Student: What is the target, and where does the binder sit?

Tutor: It is a PilZ domain-containing protein from Thermodesulfobacteriota, possibly just one domain of it. The site is mostly helical, with strand and loop residues alongside.

Student: Here is the target sequence: MTEKRHYERVRFVEQAQVHCGDNIYSCMVTDISLKGCLLEFEQENLEQLCSDQSCEITLQLKGSDIVLRFEANTTHTHLHTVGFQFKSMPPESMTHLRRLLELNTGNPEEIDRELNYMMKQFMH

And the starting design, a 76-residue minibinder: NEIIKELKKLAKKSKNLSKEIQQLIYYIISSIESAKSEKRMKERKKMIRKILKKQLKKETNKEDREVIKELIEVLQ

Folding the sequences together gives this model.
């Protein structure tokens, strides 16, 4: 096992949209963490989402008016699934993401430790 | 909740300067919000000040440096 910090992943199935350049894609979030998320698309081979392009992800939380917004880069593509690493997010999105992860993992102390680790890594 | 108000004010100030520092402030706000006890708050402030002092050593933009100094002061 590497010594790199592990980020808790929550299986989280919600509707999302990805904006890359002039294109908008509808998708489903399947997994989410403090570091990033996995999105599943109807279409395969979305290489147009690939490399060196920053995208905006919007996620509507079911049953509320809360919208999470992230700026993210693609990390990998495999068939219908694209991994994204978050680059930035507004404070409202960070607050809601943290709470979502705390509730779904039942481990607020671990999420707290992950946030601190992410903050340290961000400065590098 | 004066610390959070000050941190949010500084985040708006840095909005036109650097995305990196702005995002750092957002992480700091979330970290302070999650501190549920006085003991945890003191520990959190100390850790964050260490991170900010390390960033200050390598930061060359004058505006970002001033914001980092202000953040350290707010978190005393």
């Amino acid at each position: 096992m590497t010594e790199k910090r592990h980020y808790e992943r929550v299986r989280f199935v919600e509707q999302a949209q990805v904006h890359c350049g002039d294109n908008i894609y509808s998708c489903m979030v399947t997994d989410i963490s403090l570091k990033g998320c996995l999105l599943e698309f109807e279409q395969e081979n979305l290489e147009q989402l690939c490399s060196d392009q920053s995208c905006e992800i919007t996620l509507q939380l079911k049953g509320s008016d809360i919208v999470l917004r992230f700026e993210a880069n693609t990390t990998h593509t495999h068939l219908h699934t694209v991994g994204f690493q978050f680059k930035s997010m507004p404070p409202e999105s960070m607050t809601h993401l943290r709470r979502l992860l705390e509730l779904n993992t039942g481990n607020p102390e671990e999420i707290d430790r992950e946030l601190n680790y992410m903050m340290k890594q961000f400065m590098h | 909740n004066e610390i959070i108000k000050e941190l949010k004010k500084l985040a708006k100030k840095s909005k036109n300067l650097s995305k990196e520092i702005q995002q750092l402030i957002y992480y700091i706000i979330s970290s302070i919000e999650s501190a549920k006890s006085e003991k945890r708050m003191k520990e959190r402030k100390k850790m964050i000040r260490k991170i900010l002092k390390k960033q200050l050593k390598k930061e060359t933009n004058k505006e970002d440096r001033e914001v980092i100094k202000e953040l350290i002061e707010v978190l005393q």

Tutor: Every structure and binding outcome we discuss is a computed prediction, not a measurement. Each variant builds on the best design so far and is compared with it. Residues we name from 71 upward are the target's; the others are the binder's.

Student: What does E20D/Q23S/Y26L/I48E do?

Tutor: It is expected to hurt. Originally, E20 and Q23 on helix 2 touch target F122, Q23 hydrogen-bonds to the M89 backbone, Y26 covers M89, P90 and P91, and I48 on helix 3 meets M119. The variant has no reliable placement, so its contacts are unknown.

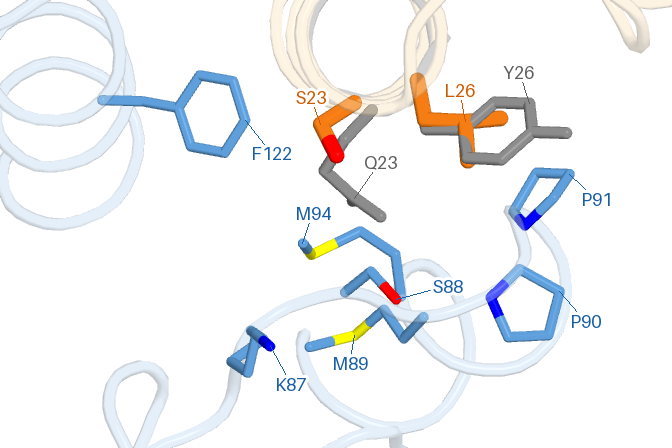
Q23S and Y26L overlaid on the earlier pose near target M89, P91 and F122, with old side chains gray, new ones orange and target residues blue. Dashes in these pictures mark polar contacts in a single prediction; the description keeps to bonds found in a majority of the models.

Student: And S30F?

Tutor: This is also expected to hurt. Serine hydrogen-bonds to target R98, which a phenyl ring cannot replicate. Crowding is plausible too, though the new pose is uncertain.

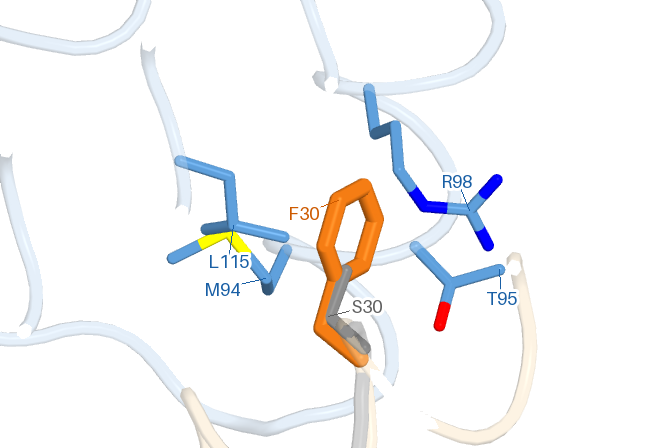
S30F laid onto the earlier pose, beside target M94, T95 and R98.

Student: What about Q23I/Q55M?

Tutor: The pair is expected to hurt. Isoleucine lacks the amide that bonds to target M89, while Q55 on helix 3 only grazes M123 to begin with. Without a dependable pose, the cause stays open.

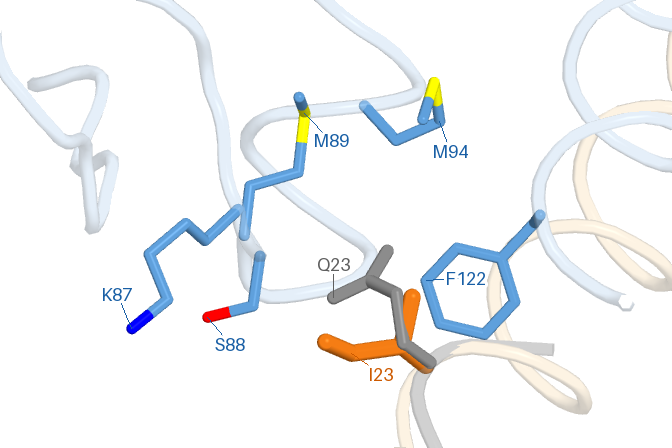
Q23I overlaid on the earlier pose, near target S88, M89 and F122.

Student: How does Y26E fare?

Tutor: It is expected to hurt, and the binder's position becomes unclear. Tyrosine lies against target M89, P90 and P91, a largely nonpolar patch that probably accommodates a charge poorly.

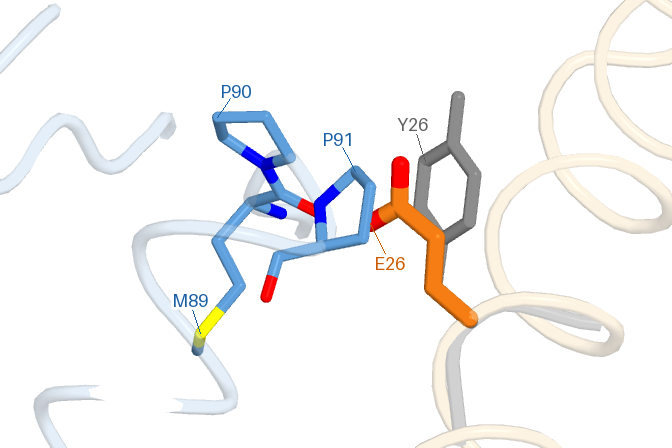
Y26E placed on the earlier pose, with target M89, P90 and P91.

Student: And L24M/I28V/R40I/Q55F?

Tutor: Together they are expected to hurt. L24 rests on target M119, F122 and M123, and R40 on helix 3 forms salt bridges with E109 and D112, impossible for isoleucine. I28 and Q55 make only glancing contact. No trustworthy pose emerges to show what replaces all this.

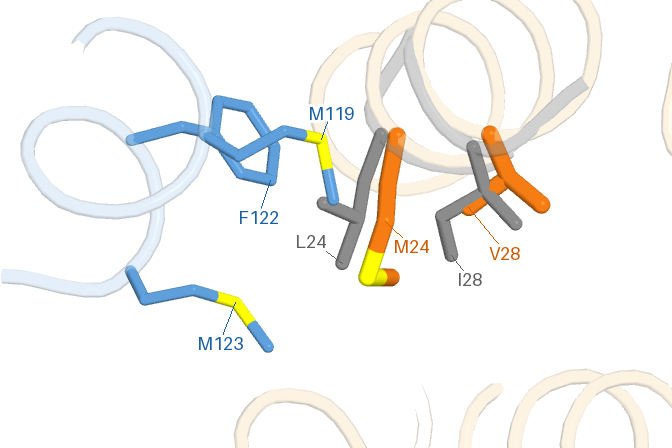
L24M and I28V with target M119, F122 and M123.

Student: What happens with L24M/S30K?

Tutor: That is expected to hurt as well. Lysine would put a positive charge near target R98, serine's partner, while methionine alters a hydrophobic contact. Either could matter, and the pose is unresolved.

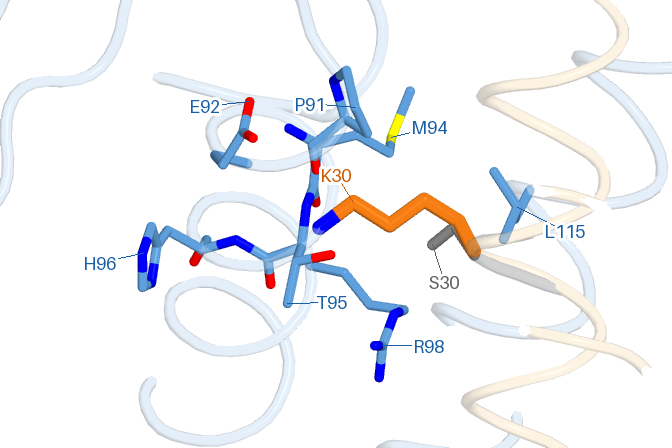
S30K overlaid on the earlier pose, near target M94, T95 and R98.

Student: And E20L/S30D?

Tutor: These too are expected to hurt, so the starting design stays. They alter contacts with target F122 and R98. Aspartate might seem a natural partner for arginine, but no reliable pose supports that pairing.

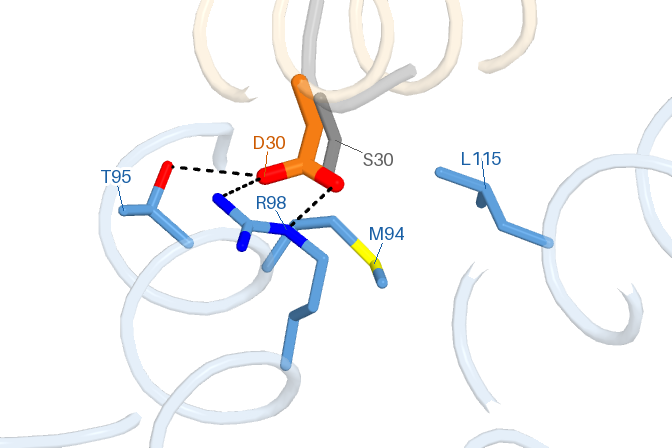
S30D with target M94, T95, R98 and L115.

Student: What does I21L/M47F do?

Tutor: It is expected to help, and both changes carry forward. Position 21 has no lasting target contact either way. On helix 3, F47 lies against target N116 and K120, as methionine does. The rigid ring may fit better, but the unchanged partners leave the gain unexplained.

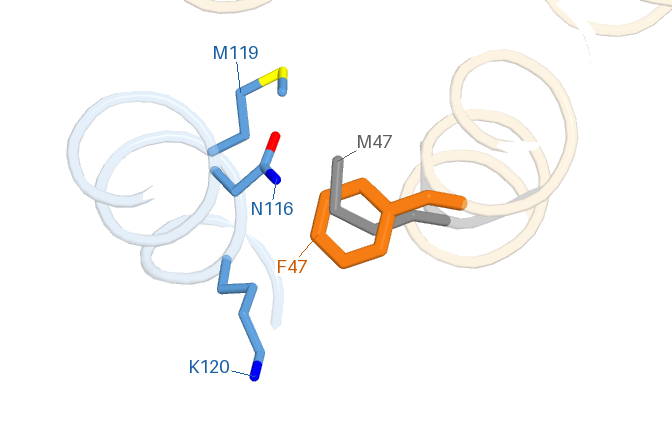
M47F beside target N116, M119 and K120.

Student: How about S30D/R44F/I48L/K58E?

Tutor: This set is expected to hurt badly. It replaces the side chains that hydrogen-bond to target R98, form a salt bridge with D112, touch M119 and bond to the M123 backbone, respectively. Several polar links may fail together, though the variant cannot be placed with confidence.

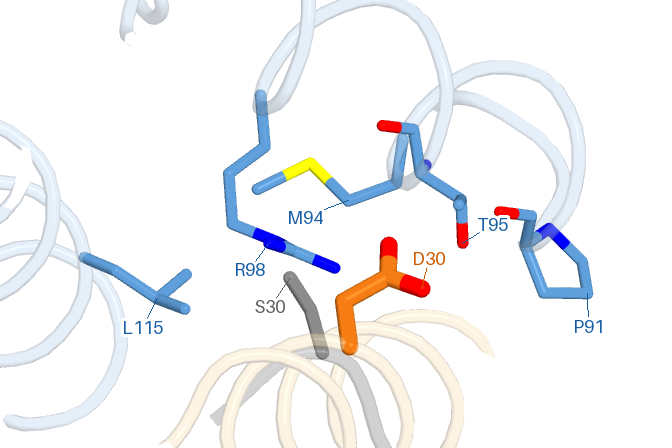
S30D laid onto the earlier pose, near target M94, T95 and R98.

Student: And E20R?

Tutor: It is expected to make little difference and is not kept. Glutamate only brushes target F122, whereas arginine rests against it and hydrogen-bonds to its backbone. Binder I51 loses contact with K120, perhaps offsetting that.

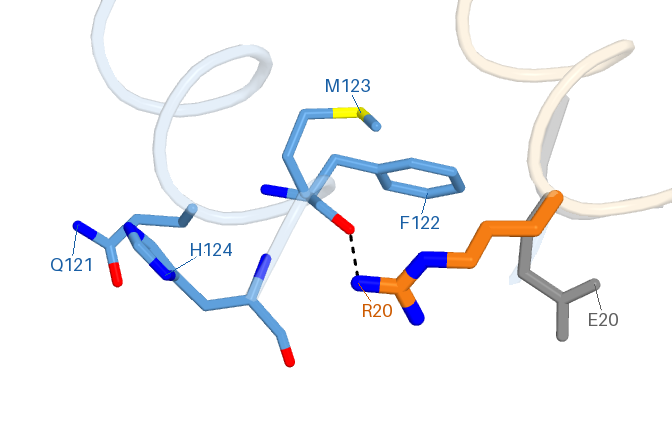
E20R with target Q121, F122, M123 and H124.

Student: What about Y26S?

Tutor: It is expected to help greatly, and joins the best design so far. In place of the ring over target M89, P90 and P91, serine hydrogen-bonds to the M89 backbone and touches M94. Binder I29 now reaches P91 and Q55 reaches F122, although I51 leaves K120. A small, neutral side chain may let helix 2 settle closer.

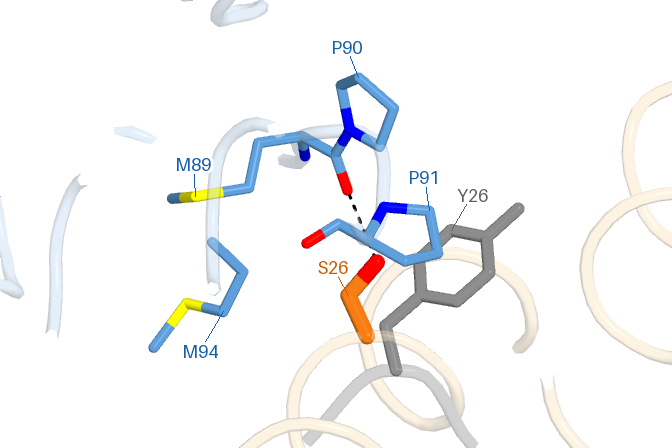
Y26S beside target M89, P90, P91 and M94.

Student: What does E20R do on this background?

Tutor: Here it is expected to hurt. Arginine again turns a faint contact with target F122 into packing and a backbone hydrogen bond. Binder Q23 gains contact with F122 while Q55 loses it, possibly a poor trade. The same change can fare differently as its surroundings change.

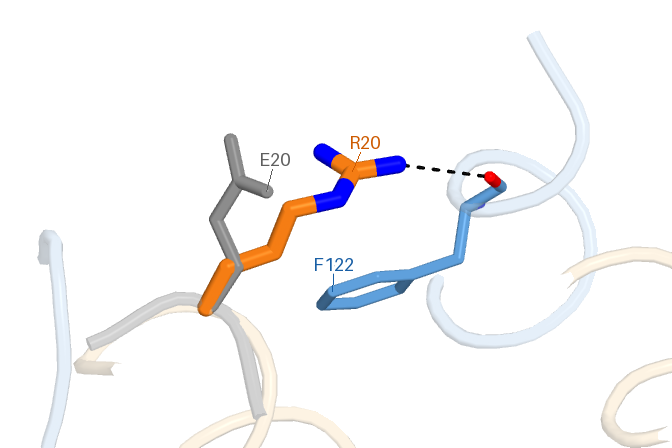
E20R next to target F122.

Student: And Q55E?

Tutor: That is expected to hurt severely. Glutamine leans on target F122, but glutamate holds no steady contact. The binder shifts, separating its Q23 from S88 and its F47 from K120. Since the size hardly changes, charge beside a hydrophobic ring is the likely problem.

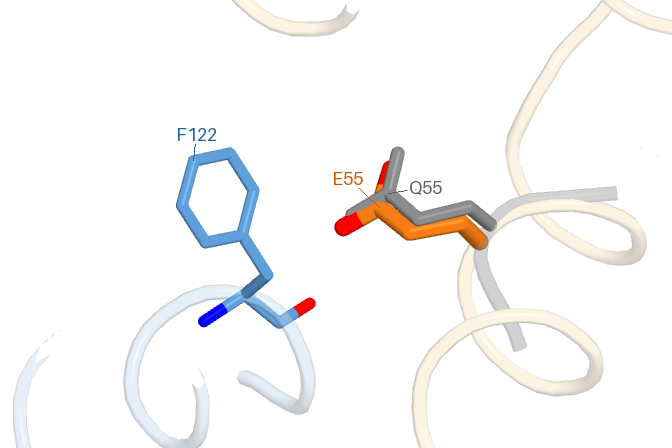
Q55E next to target F122.

Student: How does K8Y/S30A/E33D/Q55V fare?

Tutor: It is expected to help, and all four are kept. Y8 on helix 1 reaches target P91 and E92, where lysine has no stable contact. A30 still touches M94 and bonds to R98 through backbone. D33 trades a hydrogen bond to T95 for packing, keeps the R98 salt bridge and adds one to R99. V55 offers F122 a nonpolar neighbour. No change can be credited alone.

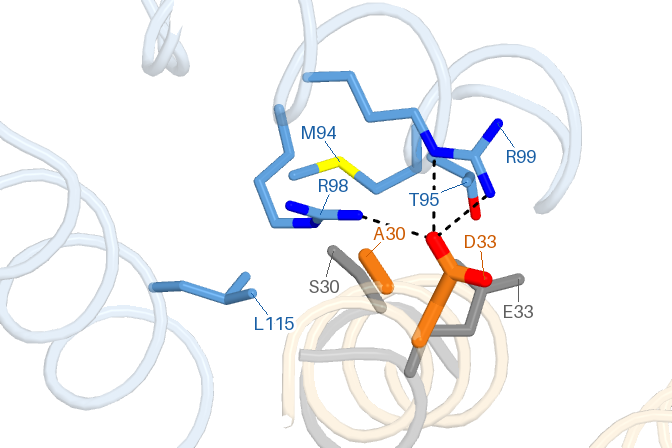
S30A and E33D with target M94, T95, R98 and R99.

Student: And Q23F/Y27I?

Tutor: The pair is expected to help, and carries forward. Where Q23 touches just target F122, F23 also spans K87, S88, M89 and M94. I27 gives up L115 but keeps M94, M118, M119 and F122. Binder S31 loses M119 and D33 loses T95. The ring's broad coverage may outweigh those losses, though neither change is isolated.

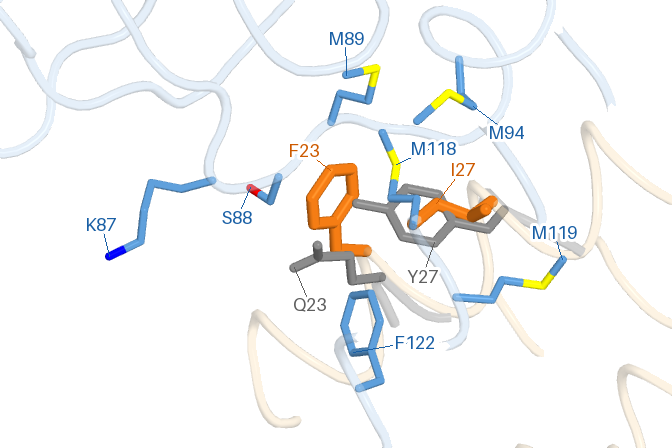
Q23F and Y27I among target S88, M89, M94, M119 and F122.

Student: What about I28M/A30E/S31T/F47L?

Tutor: Those are expected to hurt. E30 adds a hydrogen bond to target T95 and a salt bridge to R98, and T31 meets L115 and M119 more fully, while position 28 stays peripheral. However, position 47 loses N116, binder L24 loses M119, D33 loses R99 and S34 loses R98. The new contacts seem to cost more useful ones.

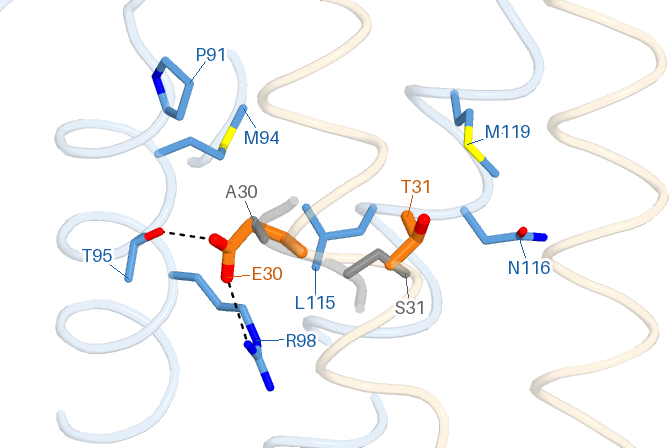
A30E and S31T near target T95, R98, L115 and M119.

Student: And I27W/D33Y/R44K/F47R?

Tutor: This combination is expected to hurt a great deal. W27 keeps isoleucine's partners, and K44 retains the salt bridge to target D112. But Y33 touches T95 instead of pairing with R98 and R99, and R47 loses M119 and K120, scarcely reaching N116. Binder F23 also leaves F122, and K58 loses its bond to H124. Any of these losses could contribute.

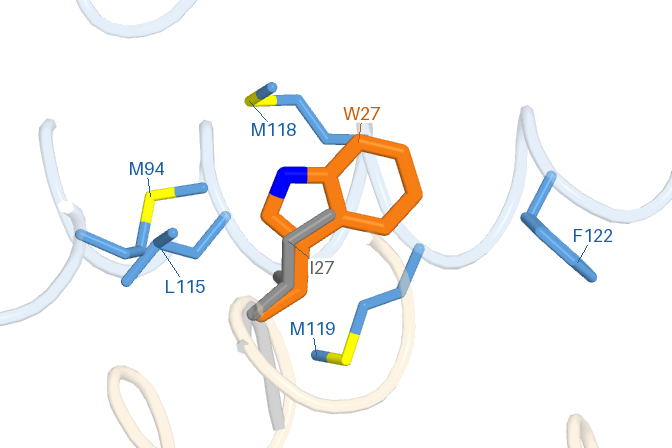
I27W among target M94, M118, M119 and F122.

Student: Which design is best overall?

Tutor: The one carrying K8Y/I21L/Q23F/Y26S/Y27I/S30A/E33D/M47F/Q55V, which together are expected to help greatly relative to the start. Its interface is confidently predicted.

Its sequence is: NEIIKELYKLAKKSKNLSKELQFLISIIIASIDSAKSEKRMKERKKFIRKILKKVLKKETNKEDREVIKELIEVLQ

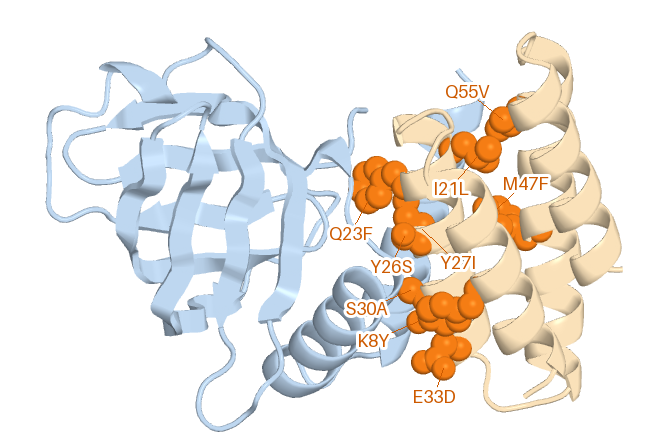
The whole final complex, with the target pale blue, the binder pale orange and side chains that differ from the start as orange spheres.

Student: So what does this target want from a binder?

Tutor: The predictions favor a hydrophobic face over target M94, M119, F122 and M123, supplied by F23, L24 and I27 on helix 2 and F47, I48, I51 and V55 on helix 3. Binder Y8 and I29 cover target P91. Small, neutral residues suit positions 26 and 30, with the clearest evidence for S26, which bonds to the M89 backbone.

Around that core, they favor complementary polar groups: an acid at binder 33 for target R98 and R99, bases at 40 and 44 for D112, K19 for E71, and K58 for the backbone of M123 and H124. They argue against glutamate at 26 or 55 and phenylalanine at 30. Less certainly, since those changes come in groups, they also disfavor charge at 30 or 47 and giving up the salt bridges.